The target was a zinc finger DksA/TraR C4-type domain-containing protein.

Target sequence: MVNHRTIEDRNTTLSVEDFAALRENLHEQRLFRQEQLLHLSAAATTRADALLDQRAAAQTEVRVKLAASARMVLADVEAALARMDQGRYGTCHLCRGPIARERLMIVPQARYCARCQQVREAGR

Starting antibody Fv, with VH and VL each numbered sequentially: VH: QVQLQQWGAGLLKPSETLSLTCAVYGGSVRSNVRSWIRQPPGKGLEWIGEINRQLRTLYNPSLKSRVTMSVDTSKNQFSLKVSSVTAADTAVYFCARGRSGDGAMDVWGKGTTVTVSS VL: QSVLTQPPSASGTPGQRVSISCSGSSSNTDDIFVWWYQQLPGTAPKLLIFLNKKRPSGVPDRFSGSKSGTSASLAISGLRSEDEADYYCAAIEEINDLLVFGTGTKVTVL

Here is the predicted structure of the unmutated complex.
Amino acid sequence: MVNHRTIEDRNTTLSVEDFAALRENLHEQRLFRQEQLLHLSAAATTRADALLDQRAAAQTEVRVKLAASARMVLADVEAALARMDQGRYGTCHLCRGPIARERLMIVPQARYCARCQQVREAGR
Amino acid sequence: QVQLQQWGAGLLKPSETLSLTCAVYGGSVRSNVRSWIRQPPGKGLEWIGEINRQLRTLYNPSLKSRVTMSVDTSKNQFSLKVSSVTAADTAVYFCARGRSGDGAMDVWGKGTTVTVSS
Amino acid sequence: QSVLTQPPSASGTPGQRVSISCSGSSSNTDDIFVWWYQQLPGTAPKLLIFLNKKRPSGVPDRFSGSKSGTSASLAISGLRSEDEADYYCAAIEEINDLLVFGTGTKVTVL
Repeated sequence: MVNHRTIEDRNTTLSVEDFAALRENLHEQRLFRQEQLLHLSAAATTRADALLDQRAAAQTEVRVKLAASARMVLADVEAALARMDQGRYGTCHLCRGPIARERLMIVPQARYCARCQQVREAGR
Repeated sequence: QVQLQQWGAGLLKPSETLSLTCAVYGGSVRSNVRSWIRQPPGKGLEWIGEINRQLRTLYNPSLKSRVTMSVDTSKNQFSLKVSSVTAADTAVYFCARGRSGDGAMDVWGKGTTVTVSS
Repeated sequence: QSVLTQPPSASGTPGQRVSISCSGSSSNTDDIFVWWYQQLPGTAPKLLIFLNKKRPSGVPDRFSGSKSGTSASLAISGLRSEDEADYYCAAIEEINDLLVFGTGTKVTVL
């Protein structure tokens, strides 16, 4: 009695087409975040010189938080592109196993496989 | 109980190739990430590289051009080769496994002392 | 490259608490995982802490790990003579995705 899974089923190998699609997605995301940061910076410059009240201060606080979030995402996207360029893309940063193709297609900047991401979130 | 036993030539001349082997007992060589770590005399630990369950390798960039790791599934062993050795490669070399759940190196070989003469 | 810096030595008398820091040059995030290894003289390293603060079976609870930002710490409470060893942190650095060991700390029991 033989019950084998193929080597291909155990291998979440990215095709040439997968790499091209992921790289394009990451480039588009980088451009979007770069423009988002420019917009948030320009708005802060023109609005920060106005007479301040509590509403203006609240809008400034939201803008600062949005810019911080955008910088974090941009850093992750740039790191993912670097991993592709160096042939290191797709390895989990905790268990050192492969990150599933399906996960990368949704979160191309991911550093952790789905299981290890859950471990990370639970430890917060 | 998983155990690792390692061996290889301990005395080399400059320019030779270091070759070390680590045998896996109590489990499959294919079940975990397999790593090599070295420690020069009186110095700290240096990670050399790893080979994962899908036989993909990742090497320390300072050594990458000289390092090859491989797995022999028929013998249940994994191996390290370091080419063009110099005195700077003198160290104790350890094999280890990375635990599948969290990457922790929970099982280590006893180490092999490698000396490169000058 | 990336270096995990530890103090070169730490010491205490039996029963005292000793702490060892491990700090990286990573600027990106505080969400990386840290391992700790104990190396008794003349032996291979042994896993001491994983996932920043968890102990494997057989490691006494007087060993504890913590992490805050880019810095991690190992504490040994109730210091015993058998704790005299070298201690290494380890992590995956974010620039090249390499496993990196800390510079190592020799703990001496006085």

All structures and outcomes below were predicted by computation, and none was measured in the lab.

## Round 1: VL F33W

With VL F33W, the starting design became a far poorer predicted binder. In CDR-L1, Phe33 had nestled against the target's Leu94, Tyr112 and Arg120. Tryptophan's larger ring may not have fitted there, but the variant could not be placed reliably on the target, so its contacts were unknown.

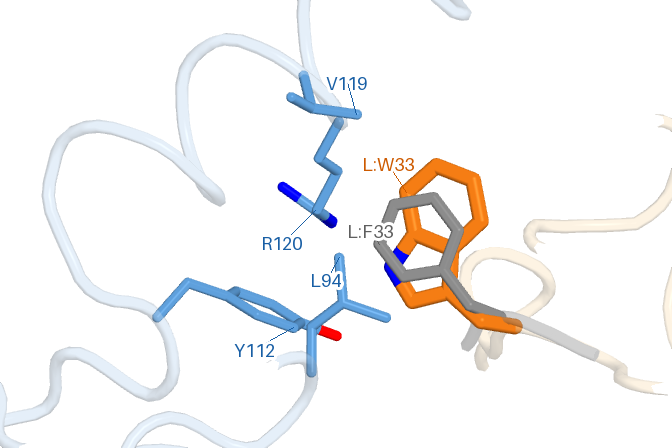
VL F33W, with the old side chain in gray, the new one in orange, and target Leu94, Tyr112, Val119 and Arg120 in blue. Each close-up shows one of several predicted models, with close polar atoms joined by dashes; the discussion ignores those that don't recur across predictions.

## Round 2: VL F33V

VL F33V underperformed the starting design in silico by a wide margin. Again, no trustworthy binding arrangement emerged. Valine is hydrophobic but short and branched, and probably could not cover the surface that phenylalanine had spanned between target Leu94 and Arg120.

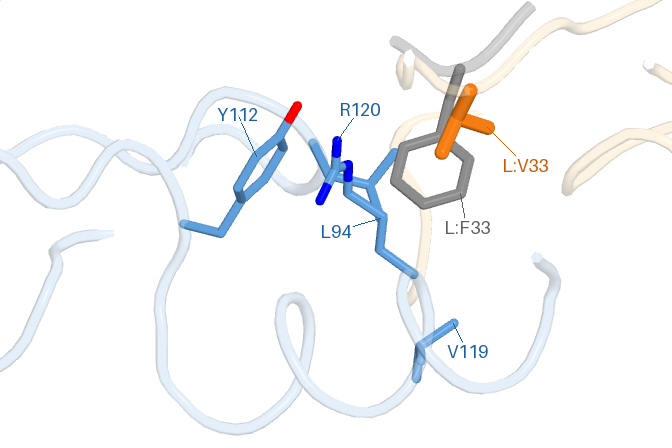
VL F33V beside target Leu94, Tyr112, Val119 and Arg120.

## Round 3: VL F33M

VL F33M gave a much poorer predicted binder, whose position on the target was uncertain. Methionine comes closer to phenylalanine in size, but is flexible and has no ring. Together, the substitutions suggested that this site needed both phenylalanine's dimensions and its flat face.

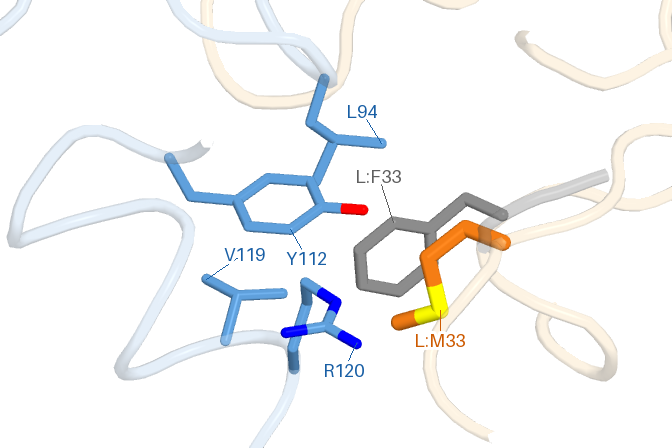
VL F33M with target Leu94, Tyr112, Val119 and Arg120.

## Round 4: VL F33M/I92L

The pair VL F33M/I92L heavily underperformed the start in silico. Ile92, in CDR-L3, had rested against target His93 and Arg96, and the variant gave no dependable structure for comparison. Leucine did not rescue F33M, and its own effect could not be separated out.

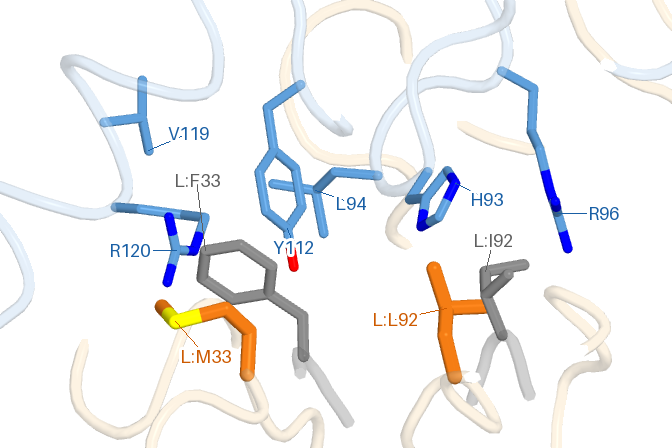
VL F33M/I92L among target His93, Leu94, Arg96, Tyr112, Val119 and Arg120.

## Round 5: VL L51K

VL L51K produced a far poorer predicted binder. Leu51, in CDR-L2, had lain against target Leu94 and Val119. The lysine variant could not be positioned with confidence, but the cost of burying a charge against those hydrophobic side chains was a plausible explanation.

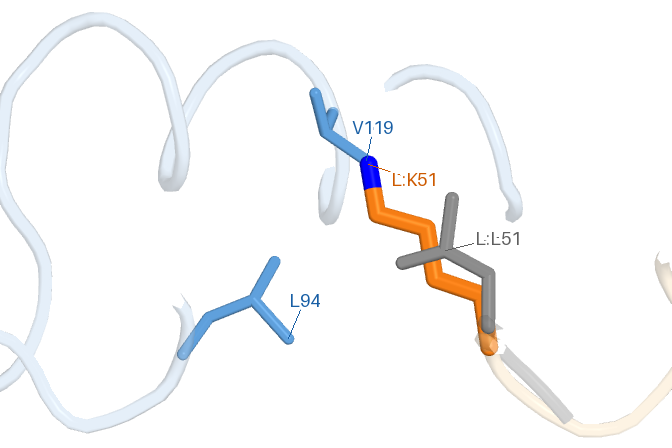
VL L51K, laid onto the earlier design's pose, with target Leu94 and Val119.

## Round 6: VL L51V

VL L51V performed about as well as the start in silico. The shorter valine no longer reached target Leu94 and only grazed Val119, while VL Asp97 stopped packing against target Arg88. A smaller hydrophobic residue seemed tolerable here, but the starting sequence remained the working design.

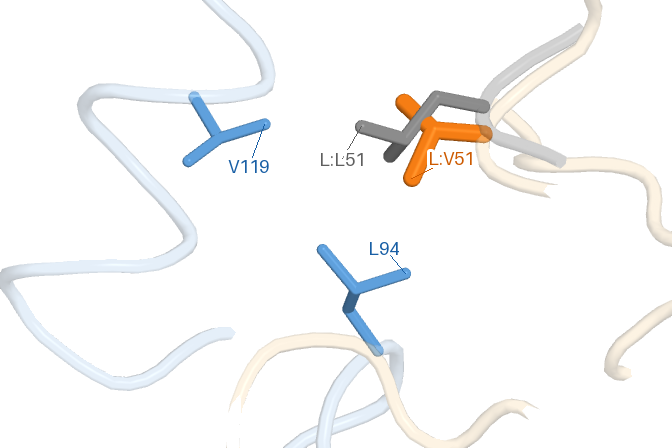
VL L51V next to target Leu94 and Val119.

## Round 7: VH G101D

VH G101D outperformed the start in silico and became the working design. In CDR-H3, Gly101 had only brushed target Cys95, Arg115 and Cys116, whereas Asp101 made a backbone hydrogen bond to Arg115. Placing a negative side chain near that arginine may also have helped.

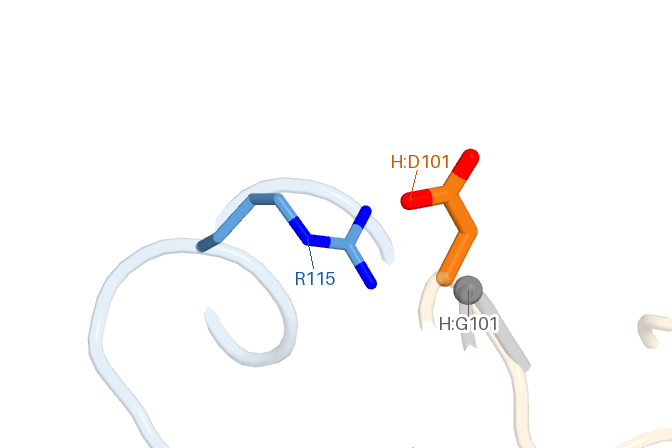
VH G101D alongside target Arg115.

## Round 8: VL L99I

Adding VL L99I made a better predicted binder, and the edit was carried forward. Leucine and isoleucine at this CDR-L3 position both made only glancing contact with target Arg96, so local contacts did not explain the gain.

The binder did shift on the target. VL Glu94 and Ile95 gained backbone hydrogen bonds to target Arg111 and Arg88, respectively, and VL Asp97 gained a hydrogen bond to target His93. Hydrogen bonds from VH Arg56 to target Gly87 and from VL Asn96 to target Arg88 disappeared, as did VL Phe33's packing against target Tyr112. Isoleucine's different branching may have acted indirectly by reseating the loop.

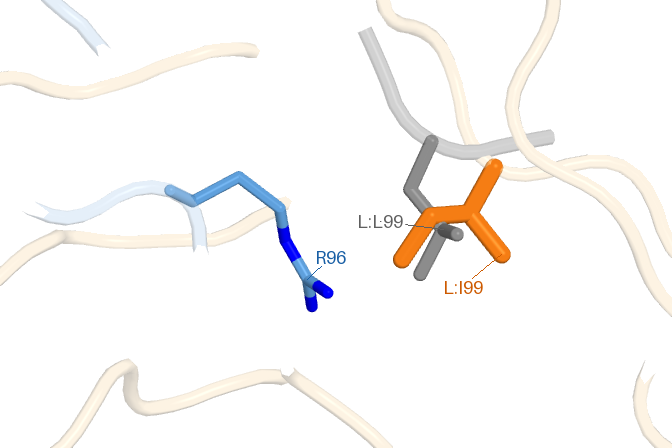
VL L99I shown with target Arg96.

## Round 9: VL L51V

Applied to the updated working design, VL L51V underperformed in silico and was dropped. Valine again lost target Leu94 and scarcely reached Val119. VL Phe33 regained target Tyr112, but VH Gln54 came away from target Pro98, and VH Gly103 lost its backbone hydrogen bond to target Arg96. The same edit had been neutral in round 6, so its cost apparently depended on the surrounding interface.

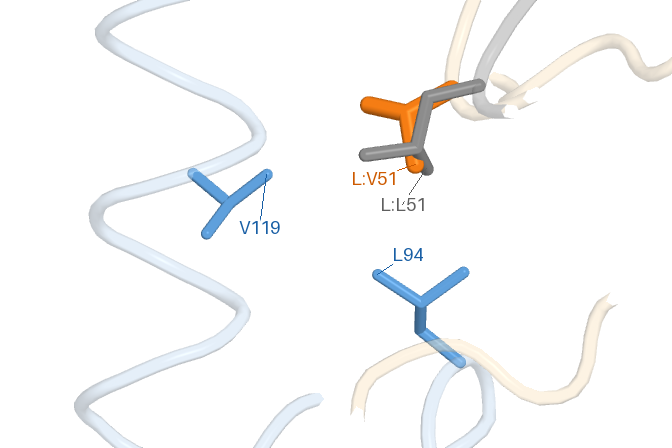
VL L51V with target Leu94 and Val119.

## Round 10: VH R56I/G103N

VH R56I/G103N was a better predicted binder, and both edits joined the working design. In CDR-H2, Arg56 had hydrogen-bonded to target Thr91 and the backbone of Tyr89. Ile56 instead leaned on target Arg88, as VH Leu58 now did too. In CDR-H3, Asn103 packed against target Arg96, replacing glycine's backbone hydrogen bond.

Elsewhere, VL Asp30 gained a hydrogen bond to target His93 and VL Ile32 met target Arg120, while VL Asp31 lost its salt bridge to Arg120 and VL Ile95 its backbone bond to Arg88. Arginine's hydrocarbon stem can suit a nonpolar neighbour, which may have favored Ile56, but neither edit was tested alone.

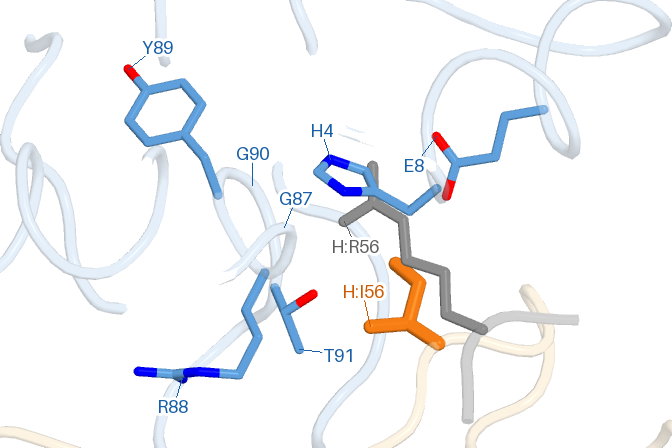
VH R56I amid target residues including Gly87, Arg88, Tyr89 and Thr91.

## Round 11: VL I32N/N96S

VL I32N/N96S left predicted binding essentially unchanged and was not kept. In CDR-L1, position 32 traded packing against target Arg120 for a hydrogen bond to His93. In CDR-L3, position 96 gave up a hydrogen bond to target Gln86 and merely skimmed Arg88. VL Asp30 lost its bond to target His93, and VL Asp97 lost its packing there and its salt bridge to target Arg111. Gains and losses may have cancelled.

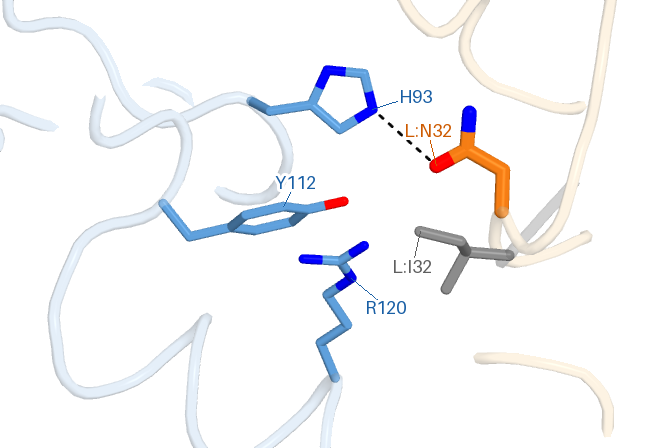
VL I32N near target His93, Tyr112 and Arg120.

## Round 12: VH Q54V

VH Q54V roughly matched the working design in silico and was set aside. Gln54, in CDR-H2, had sat against target Pro98, which valine hardly reached. That contact therefore seemed to contribute little.

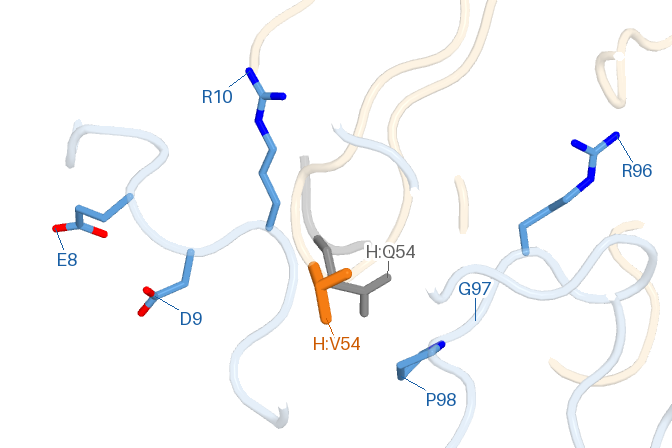
VH Q54V with target residues including Arg96, Gly97 and Pro98.

## Round 13: VL L51M

VL L51M made neither a better nor a poorer predicted binder, so leucine stayed. Leu51 had been touching target Leu94, whereas methionine settled against Val119. A hydrophobic side chain of sufficient length could apparently use either side of this patch.

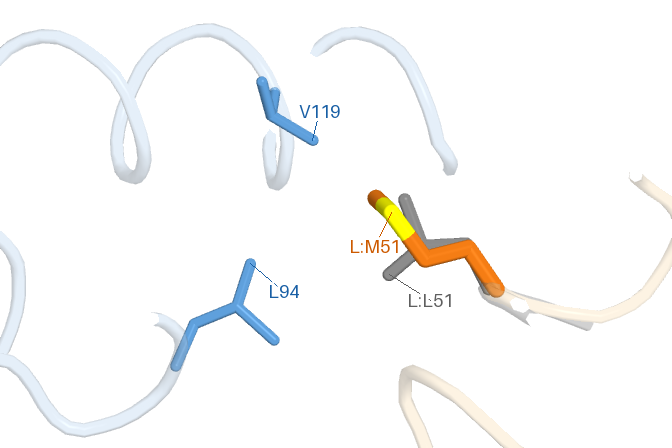
VL L51M beside target Leu94 and Val119.

## Round 14: VH D101F/D102F

VH D101F/D102F underperformed the working design in silico. Phe101 still lay against target Arg115 but lacked the salt bridge that Asp101 had by then formed. Phe102 kept Asp102's contact with target Leu94 and added Cys116 and Val119. VL Asp31 regained its salt bridge to target Arg120, while VL Ile32 left that arginine and VL Asp30 lost its bond to target His93. The extra hydrophobic contact may not have made up for stripping negative charge from CDR-H3, and both aspartates stayed.

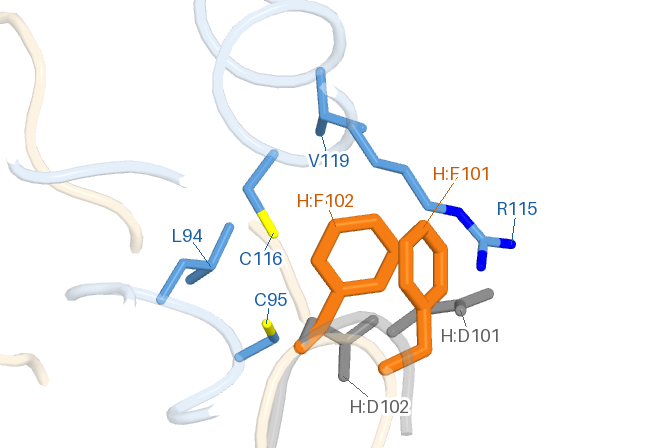
VH D101F/D102F with target Leu94, Cys95, Arg115, Cys116 and Val119.

## Round 15: VH D101Y/VL I32E

In silico, VH D101Y/VL I32E came out about level with the working design, which was retained. Tyr101 lost the salt bridge to target Arg115 but kept the packing, made a backbone hydrogen bond to it and reached Val119. VL Glu32 moved from target Arg120 to pack and hydrogen-bond with His93, where VL Asp30's bond and VL Asp97's packing were lost. VL Asp31 again paired with target Arg120. The Arg115 salt bridge thus seemed replaceable, though either edit could have masked the other's effect.

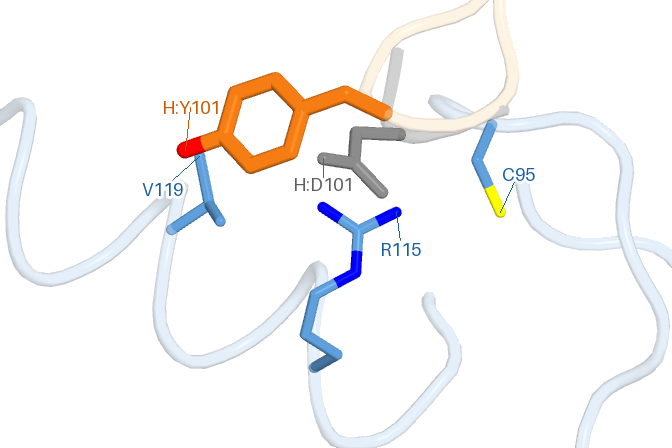
VH D101Y near target Cys95, Arg115 and Val119.

## Round 16: VH E50Y

VH E50Y yielded a far poorer predicted binder and was discarded. Glu50, in CDR-H2, had formed a salt bridge with target Arg96. Tyrosine still packed against that arginine and hydrogen-bonded to it, but offered no countercharge. The binder also shifted, losing VL Asp30's bond and VL Ile92's packing at target His93, along with VL Asp97's salt bridge to target Arg111. Lost charge and added bulk probably both contributed.

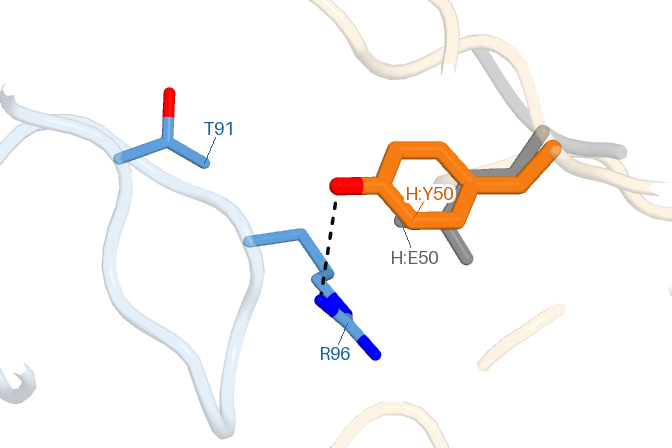
VH E50Y with target Thr91 and Arg96.

## Round 17: VH D101K/N103D

The combination VH D101K/N103D underperformed in silico and was not adopted. Asp103 added a salt bridge to the existing packing against target Arg96, but Lys101 lost the bridge to target Arg115 and only grazed it and its neighbours. VL Asp31 gained salt bridges to target Arg120 and Arg124, while VL Asp30 and Ile32 lost their contacts with target His93 and Arg120, respectively. A positive charge beside Arg115 may have outweighed the gains, although the edits were not separated.

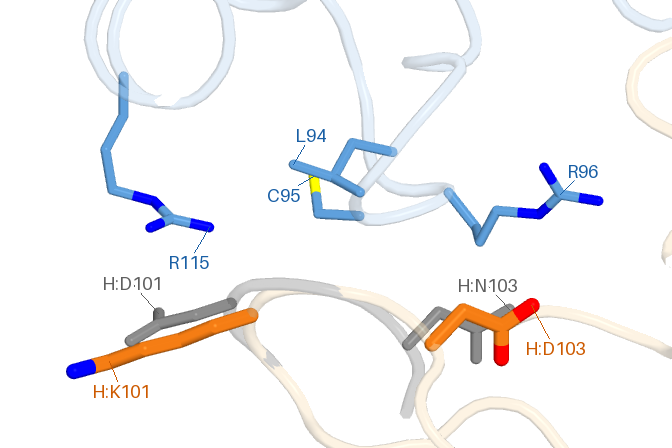
VH D101K/N103D among target Leu94, Cys95, Arg96 and Arg115.

## The final design

The best of the series was the working design from round 10, carrying VH R56I/G101D/G103N and VL L99I. It was a far better predicted binder than the start, with a confidently modelled interface.

Final sequence: VH: QVQLQQWGAGLLKPSETLSLTCAVYGGSVRSNVRSWIRQPPGKGLEWIGEINRQLITLYNPSLKSRVTMSVDTSKNQFSLKVSSVTAADTAVYFCARGRSDDNAMDVWGKGTTVTVSS VL: QSVLTQPPSASGTPGQRVSISCSGSSSNTDDIFVWWYQQLPGTAPKLLIFLNKKRPSGVPDRFSGSKSGTSASLAISGLRSEDEADYYCAAIEEINDLIVFGTGTKVTVL

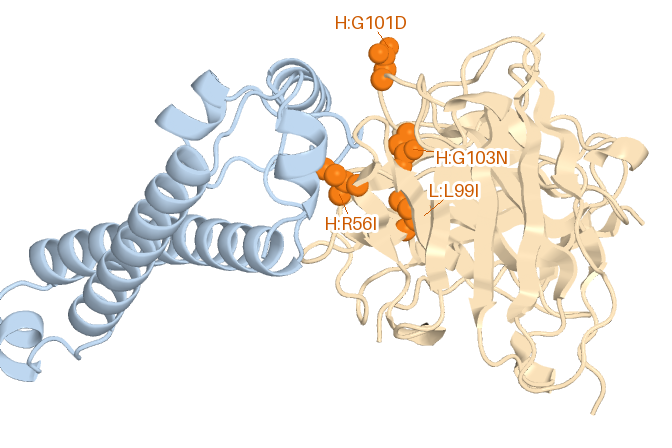
The whole final complex, with the target in pale blue, the binder in pale orange and the side chains that differ from the start as orange spheres.

## What this target wants from a binder

The predictions favored a binder that gripped the target's His93 to Arg96 loop and met the surrounding arginines with both acidic and nonpolar side chains. Target Arg96 was held by VH Glu50, supported by VH Val33, Asn52 and Asn103. VL Asp97 bridged to target Arg88 and Arg111 and, like VL Asp30, hydrogen-bonded to target His93. At VH 101, facing target Arg115, aspartate was preferred to glycine.

Around target Leu94 and Val119, the predictions favored well-fitted hydrophobic residues: phenylalanine at VL 33 and leucine or methionine at VL 51, alongside VL Trp35 and Ile92. Isoleucine was preferred at VL 99, apparently for indirect reasons, and VH Ile56, against target Arg88, was favored jointly with VH Asn103.

The edits to avoid most, by predicted binding, were replacing VL Phe33, putting lysine at VL 51 and swapping VH Glu50 for tyrosine. Paired edits that made CDR-H3 less acidic also fared worse, even when they added contacts.